Client: The target is a DUF2019 domain-containing protein from Aurantimonadaceae.

Its sequence is: MRPFNPAKATTEELVDYFAELGLLQEQAEIMSNQSKINRVVRRRFEVVKELKSRDGDALRLLIRYYDHQCAQVRLNAATATLALFPEAARRKIQEIAEWEAGPVALEASMRLHALDEGIFHPV

The starting minibinder is: SKAERKQELYDLAVVKLAGLYNSLAALKAAGDPDSADDIEMLKSAATIPMSFILGSGIEPSEKVRELLGKVTEILQ

Modelled complex:
Amino acid sequence: MRPFNPAKATTEELVDYFAELGLLQEQAEIMSNQSKINRVVRRRFEVVKELKSRDGDALRLLIRYYDHQCAQVRLNAATATLALFPEAARRKIQEIAEWEAGPVALEASMRLHALDEGIFHPV
Amino acid sequence: SKAERKQELYDLAVVKLAGLYNSLAALKAAGDPDSADDIEMLKSAATIPMSFILGSGIEPSEKVRELLGKVTEILQ
């Protein structure tokens, strides 16, 4: 993975990198490379944390990815913004769980399960 | 069909849980103290597919029951 310092990145660089991390996760999931999945997921959490810390509620910019052609990017964006857009984000997760195949559909289904069971608390 | 979809997702959840278990087991066997955060992240990650499988209503095979037992033990 490329070198990364979130504090030095512009907001638009962070938003762009968020989508790239979703593409990397998709490939790592297809290859069942759990070590790479872990690294990509940890990096995405750093990006989300930095976006949350920035003025103007920069996390809201991720709504642009709700219609991204890559389902993993859509799922990541919807999940990260559940607290901001609870109805719209949940609907996107439901669509992925219902209509997609493979690891991303599982992840969406498990996210809905965790929300419904109170295991996952969006912030 | 809804039944085929449910079985498909169940099978994928079993595969995901097995992969998470194998990663956990490997990290614990290596004994590297710098892996503690990764171990905790993987433990947290494993609880969701385990809960999903257990809540599915699908009767687990002997192999799936063995996996669930291994995961339960490693999470303690």

Consultant: Every structure and every effect on binding here is a computed prediction, presumably a reasonable guess, but not a measurement.

Client: What does glutamate in place of the binder's Phe52 do?

Consultant: Predicted affinity falls sharply. The phenylalanine, on helix 2, lies against the target's Ser109, Met110 and His113, whereas the mutant cannot be placed on the target with confidence. A charged group is probably a poor substitute for a broad nonpolar ring here. The starting design remains the template, the design each swap is made on and compared with.

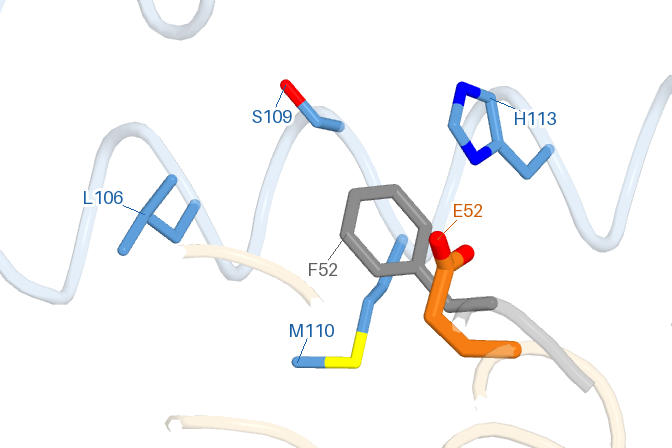
Glutamate in place of Phe52, with the old side chain gray, the new one orange and the target's Leu106, Ser109, Met110 and His113 blue. The close-ups each come from a single predicted structure, whose polar contacts are dashed; a bond that most other predictions lack is treated as absent in the text.

Client: And tyrosine in place of Arg5, on the binder's helix 1?

Consultant: That mutant ranks far lower. Arginine hydrogen-bonds to the target backbone at Ala97, Glu98 and Glu100, and tyrosine keeps only the bond to Ala97. New hydrogen bonds form farther along the helix, but the binder's Leu9, Leu12 and Lys16 all lose packing. A hydroxyl apparently cannot stand in for arginine's spread of donors.

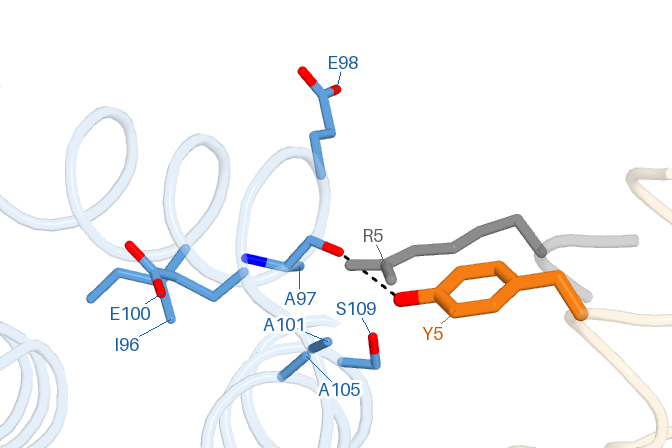
Tyrosine in place of Arg5, near the target's Ala97, Glu98 and Glu100.

Client: How about glutamate in place of the binder's Met41?

Consultant: The calculation strongly disfavors it. Methionine, on helix 2, rests against the target's Asn38 and Arg42. Glutamate stays against Arg42 and forms a salt bridge with it, but loses Asn38. The charge pair may not repay the lost packing and the cost of stripping water from a carboxylate.

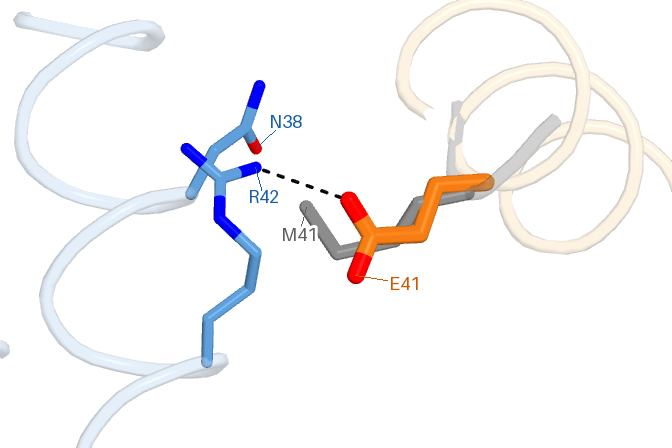
Glutamate in place of Met41, beside the target's Asn38 and Arg42.

Client: What happens with leucine in place of the binder's Lys16?

Consultant: It is predicted to bind much more weakly. This helix 1 lysine forms a salt bridge with the target's Glu29 and leans on its Leu106. With leucine, no reliable bound arrangement emerges, plausibly because nothing is left to pair with the acid.

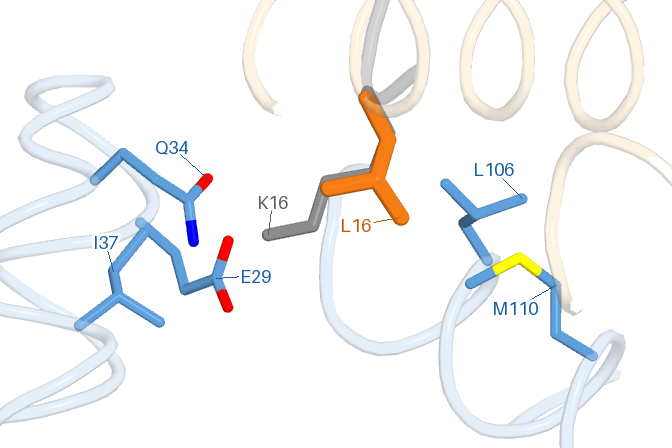
Leucine in place of Lys16, overlaid on the template's pose, with the target's Glu29, Gln34 and Leu106.

Client: And serine in place of the binder's Leu20?

Consultant: Predicted affinity falls steeply. Leucine reaches from helix 1 to the target's Gln34, which serine only grazes. The small polar side chain probably covers too little surface, and it is also less suited to a helix.

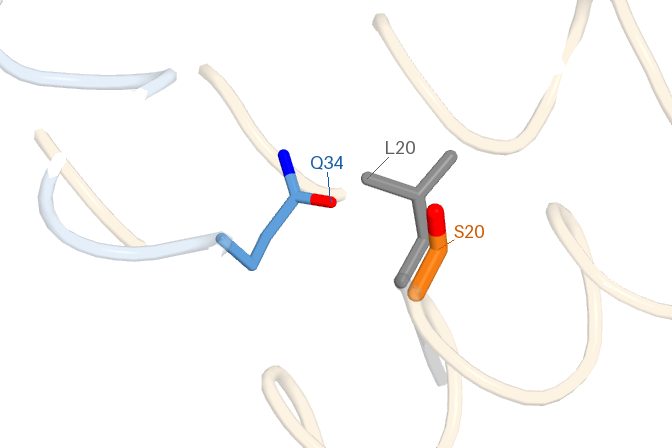
Serine in place of Leu20, next to the target's Gln34.

Client: What about lysine in place of Glu73, on the binder's helix 3?

Consultant: The ranking is essentially unchanged. Neither residue makes lasting contact with the target, which may be why reversing the charge matters so little. The swap is not kept.

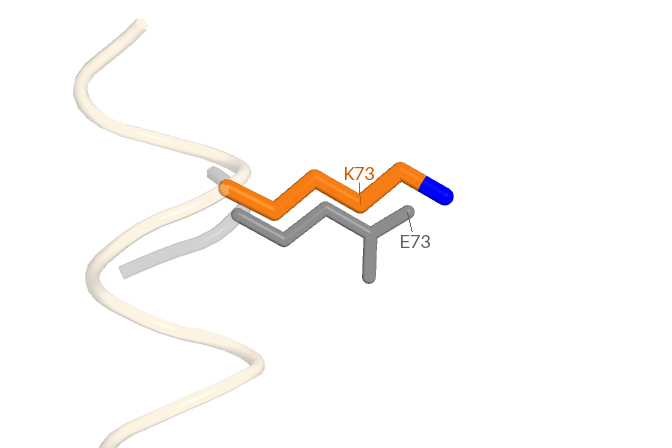
Lysine in place of Glu73, with no target residue near enough to show.

Client: How does isoleucine in place of the binder's Lys16 fare?

Consultant: It ranks far below the template. As with leucine, the complex is too uncertain for new contacts to be read. Nonpolar bulk alone seems unable to replace a side chain that both touches the target's Leu106 and pairs with its Glu29.

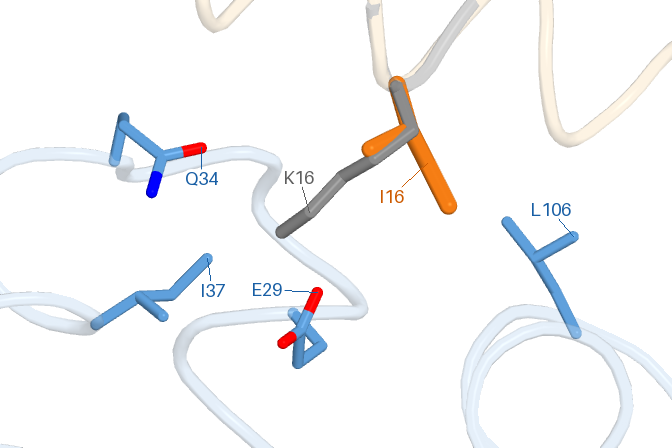
Isoleucine in place of Lys16, overlaid on the template's pose, with the target's Glu29, Gln34 and Leu106.

Client: And methionine in place of the binder's Arg5?

Consultant: This swap is heavily disfavored by the calculation. Methionine is long, but its side chain cannot donate arginine's hydrogen bonds and finds no steady partner. The binder's Leu9 and Lys16 also lose their packing against the target's Ala105 and Leu106, respectively.

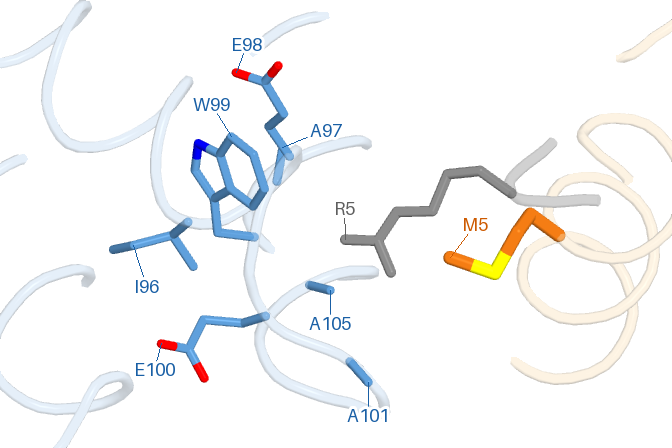
Methionine in place of Arg5, near the target's Ala97, Glu98 and Glu100.

Client: What of isoleucine in place of that same Arg5?

Consultant: Again, predicted affinity falls a long way. Isoleucine makes no stable contact, and the binder's Leu9, Leu12 and Lys16 lose packing. Polar contacts appear elsewhere, with the target's Gln34, Asn38 and Arg42, without making up the difference. Together, these replacements suggest that arginine's hold on the target backbone helps seat helix 1.

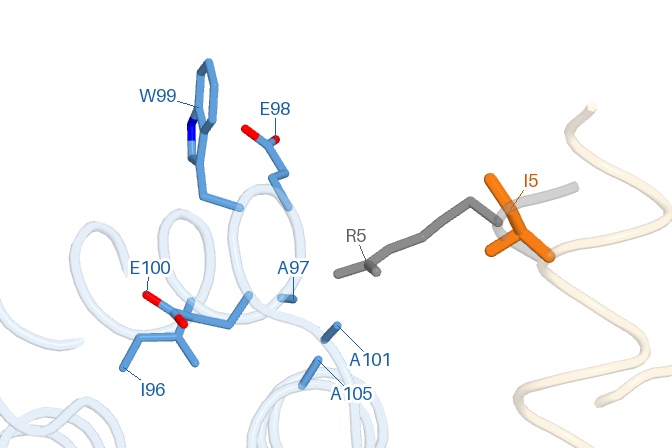
Isoleucine in place of Arg5, near the target's Ala97, Glu98 and Glu100.

Client: What comes of aspartate in place of the binder's Ser23?

Consultant: The mutant is predicted to bind far more weakly. Both residues sit on helix 1 against the target's Gln34, and the binder's Lys16 even gains a hydrogen bond to that glutamine, so the contacts don't explain the drop. A charge may simply be costly at this spot.

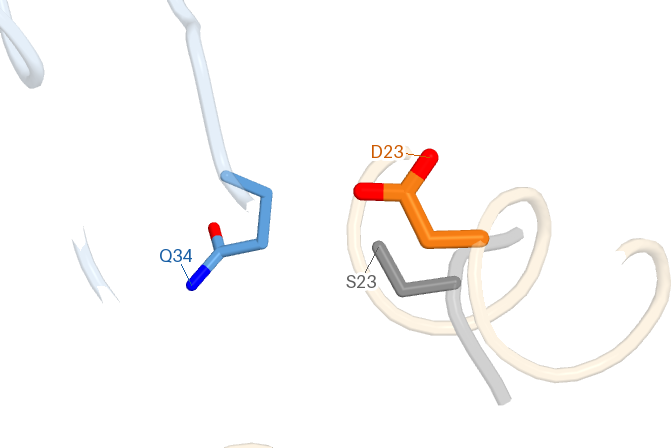
Aspartate in place of Ser23, beside the target's Gln34.

Client: And glutamate in place of the binder's Leu20?

Consultant: It ranks lower, though the drop is smaller than with serine. Leucine's packing against the target's Gln34 again dwindles to a light touch. Glutamate's greater length and better fit to a helix might soften the loss.

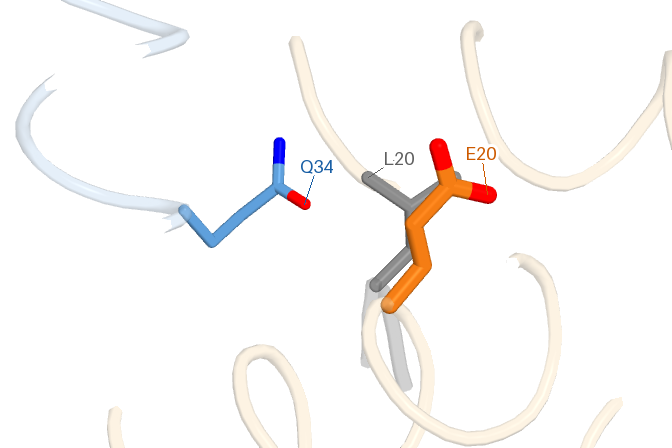
Glutamate in place of Leu20, next to the target's Gln34.

Client: How about glutamate in place of the binder's Lys16?

Consultant: Predicted affinity falls markedly. The salt bridge to the target's Glu29 disappears, and its Leu106 is only brushed. The binder's Leu9 and Leu20 also come away from the target's Ala105 and Gln34. Repulsion between the acids may contribute, but what every replacement here shares is the loss of the positive charge.

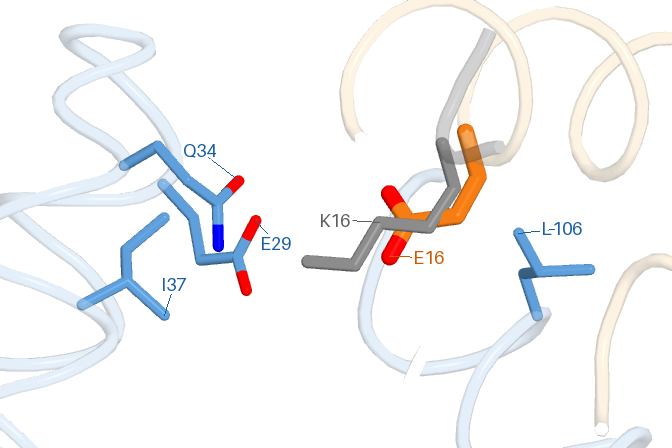
Glutamate in place of Lys16, with the target's Glu29, Gln34, Ile37 and Leu106.

Client: What does leucine in place of the binder's Phe52 give?

Consultant: A much lower rank. Leucine keeps the contact with the target's Met110 but loses Ser109 and His113. Being hydrophobic is apparently not enough, and the site seems to need the ring's breadth. The template is still the starting design.

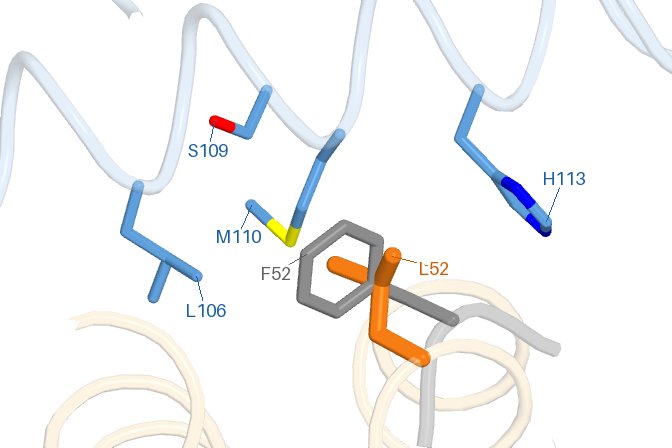
Leucine in place of Phe52, with the target's Ser109, Met110 and His113.

Client: And aspartate in place of Ser35, on the binder's helix 2?

Consultant: Predicted affinity rises, and this mutant becomes the template. Neither serine nor aspartate holds a contact with the target, so there is no direct explanation. An acid near the start of a helix can stabilize it, which is one possibility.

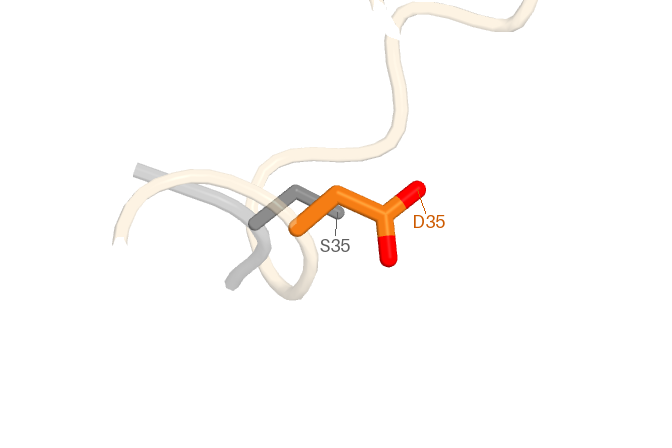
Aspartate in place of Ser35, with no target residue close enough to draw.

Client: On that template, what about glutamine in place of the binder's Leu54?

Consultant: It ranks about level. This helix 2 position has no steady target partner with either side chain, and it seems to tolerate a polar one. The template keeps leucine.

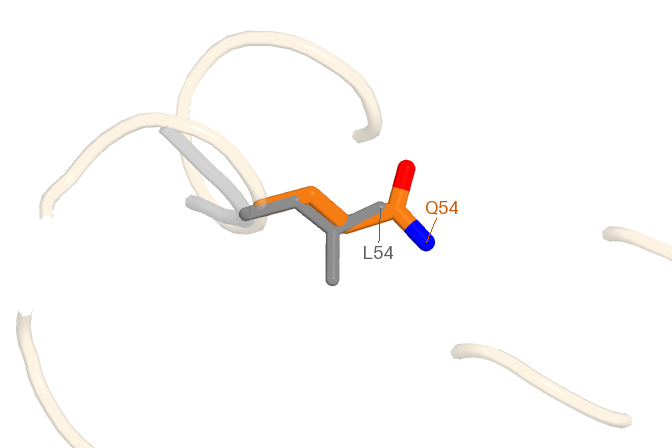
Glutamine in place of Leu54, with no target residue in range.

Client: And isoleucine in place of the binder's Leu9?

Consultant: The calculation disfavors it. Leucine, on helix 1, touches the target's Ala105, while isoleucine meets Leu106 and Ser109 instead. Its neighbors pick up some new packing, but the binder's Arg5 loses its bond to the target's Glu100, and the binder's Leu12 and Lys16 leave the target's Gly102 and Leu106. Branching close to the backbone may nudge the helix out of position.

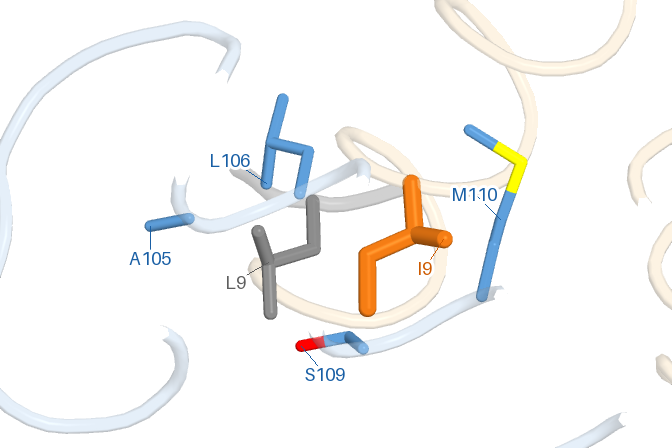
Isoleucine in place of Leu9, with the target's Ala105, Leu106 and Ser109.

Client: What happens with leucine in place of the binder's Ala46?

Consultant: It is predicted to bind more tightly, and the swap joins Asp35 in the template. Neither residue at this helix 2 position steadily touches the target. Elsewhere, the binder's Lys16 gains a hydrogen bond to the target's Gln34, and the binder's Asp38 and Met41 gain packing against the target's Arg42 and Phe45, respectively. The effect looks indirect, perhaps through the way the binder's own helices fit together.

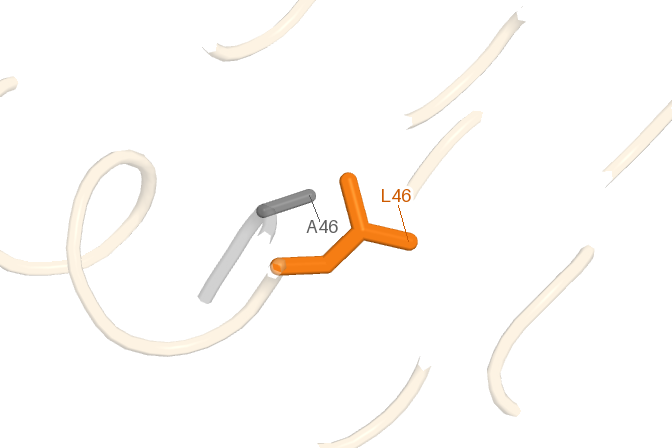
Leucine in place of Ala46, with no target residue near enough to show.

Client: How does alanine in place of the binder's Pro49 do?

Consultant: It ranks higher and is carried into the template. Proline lies against the target's Met110, which alanine hardly reaches, and the binder's Leu20 loses its contact with the target's Gln34. However, the binder's Ala13 now meets the target's Leu106, and the binder's Ile48 reaches the target's Ile119. Proline interrupts helical hydrogen bonding, so removing it probably lets helix 2 settle into a better shape.

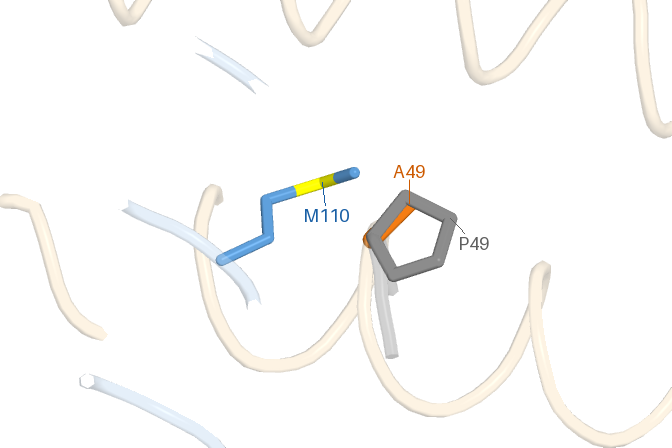
Alanine in place of Pro49, beside the target's Met110.

Client: And methionine in place of the binder's Leu9?

Consultant: Predicted affinity holds about steady. Methionine keeps leucine's contact with the target's Ala105 and adds Leu106, but the binder's Ala13 loses its own contact with that residue. It looks like an even trade, and leucine stays.

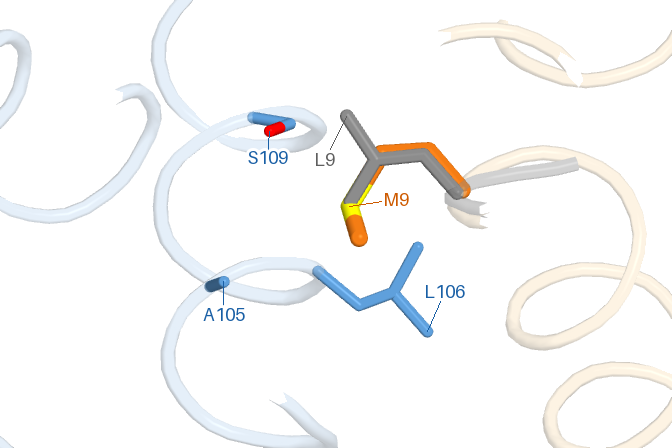
Methionine in place of Leu9, with the target's Ala105, Leu106 and Ser109.

Client: Which design ranks best overall?

Consultant: The one with aspartate in place of Ser35, leucine in place of Ala46 and alanine in place of Pro49. It ranks far above the start, and its interface is predicted with confidence.

Its sequence is: SKAERKQELYDLAVVKLAGLYNSLAALKAAGDPDDADDIEMLKSALTIAMSFILGSGIEPSEKVRELLGKVTEILQ

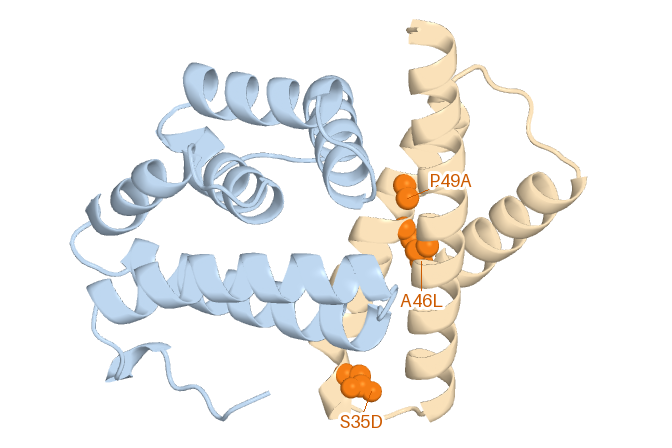
The whole final complex, with the target pale blue, the binder pale orange and the side chains that differ from the start as orange spheres.

Client: So what does this target want from a binder?

Consultant: On helix 1, the predictions favor arginine at position 5, donating hydrogen bonds to the target backbone at Ala97, Glu98 and Glu100, and lysine at 16, paired with the target's Glu29. Between them, leucine or methionine at 9 covers the target's Ala105, while the binder's Leu12 lies against the target's Gly102 and Leu106. Serine is preferred to aspartate at 23. Leucine is preferred to serine or glutamate at 20, although its target contact is absent from the best design.

On helix 2, they favor methionine at 41, against the target's Asn38, Val41, Arg42 and Phe45, and an aromatic ring at 52, spanning the target's Leu106, Ser109, Met110 and His113. The binder's Asp38, Leu42, Ile48 and Ser51 also make contacts, though no mutant tests them. Aspartate at 35, leucine at 46 and alanine at 49 appear to support this face with little or no contact of their own.

The predictions argue against acids at binder positions 16, 20, 23, 41 and 52, even where a salt bridge can form. They also disfavor giving up the basic side chains at 5 and 16, putting isoleucine at 9, trading the ring at 52 for leucine, and leaving a proline at 49, inside the helix.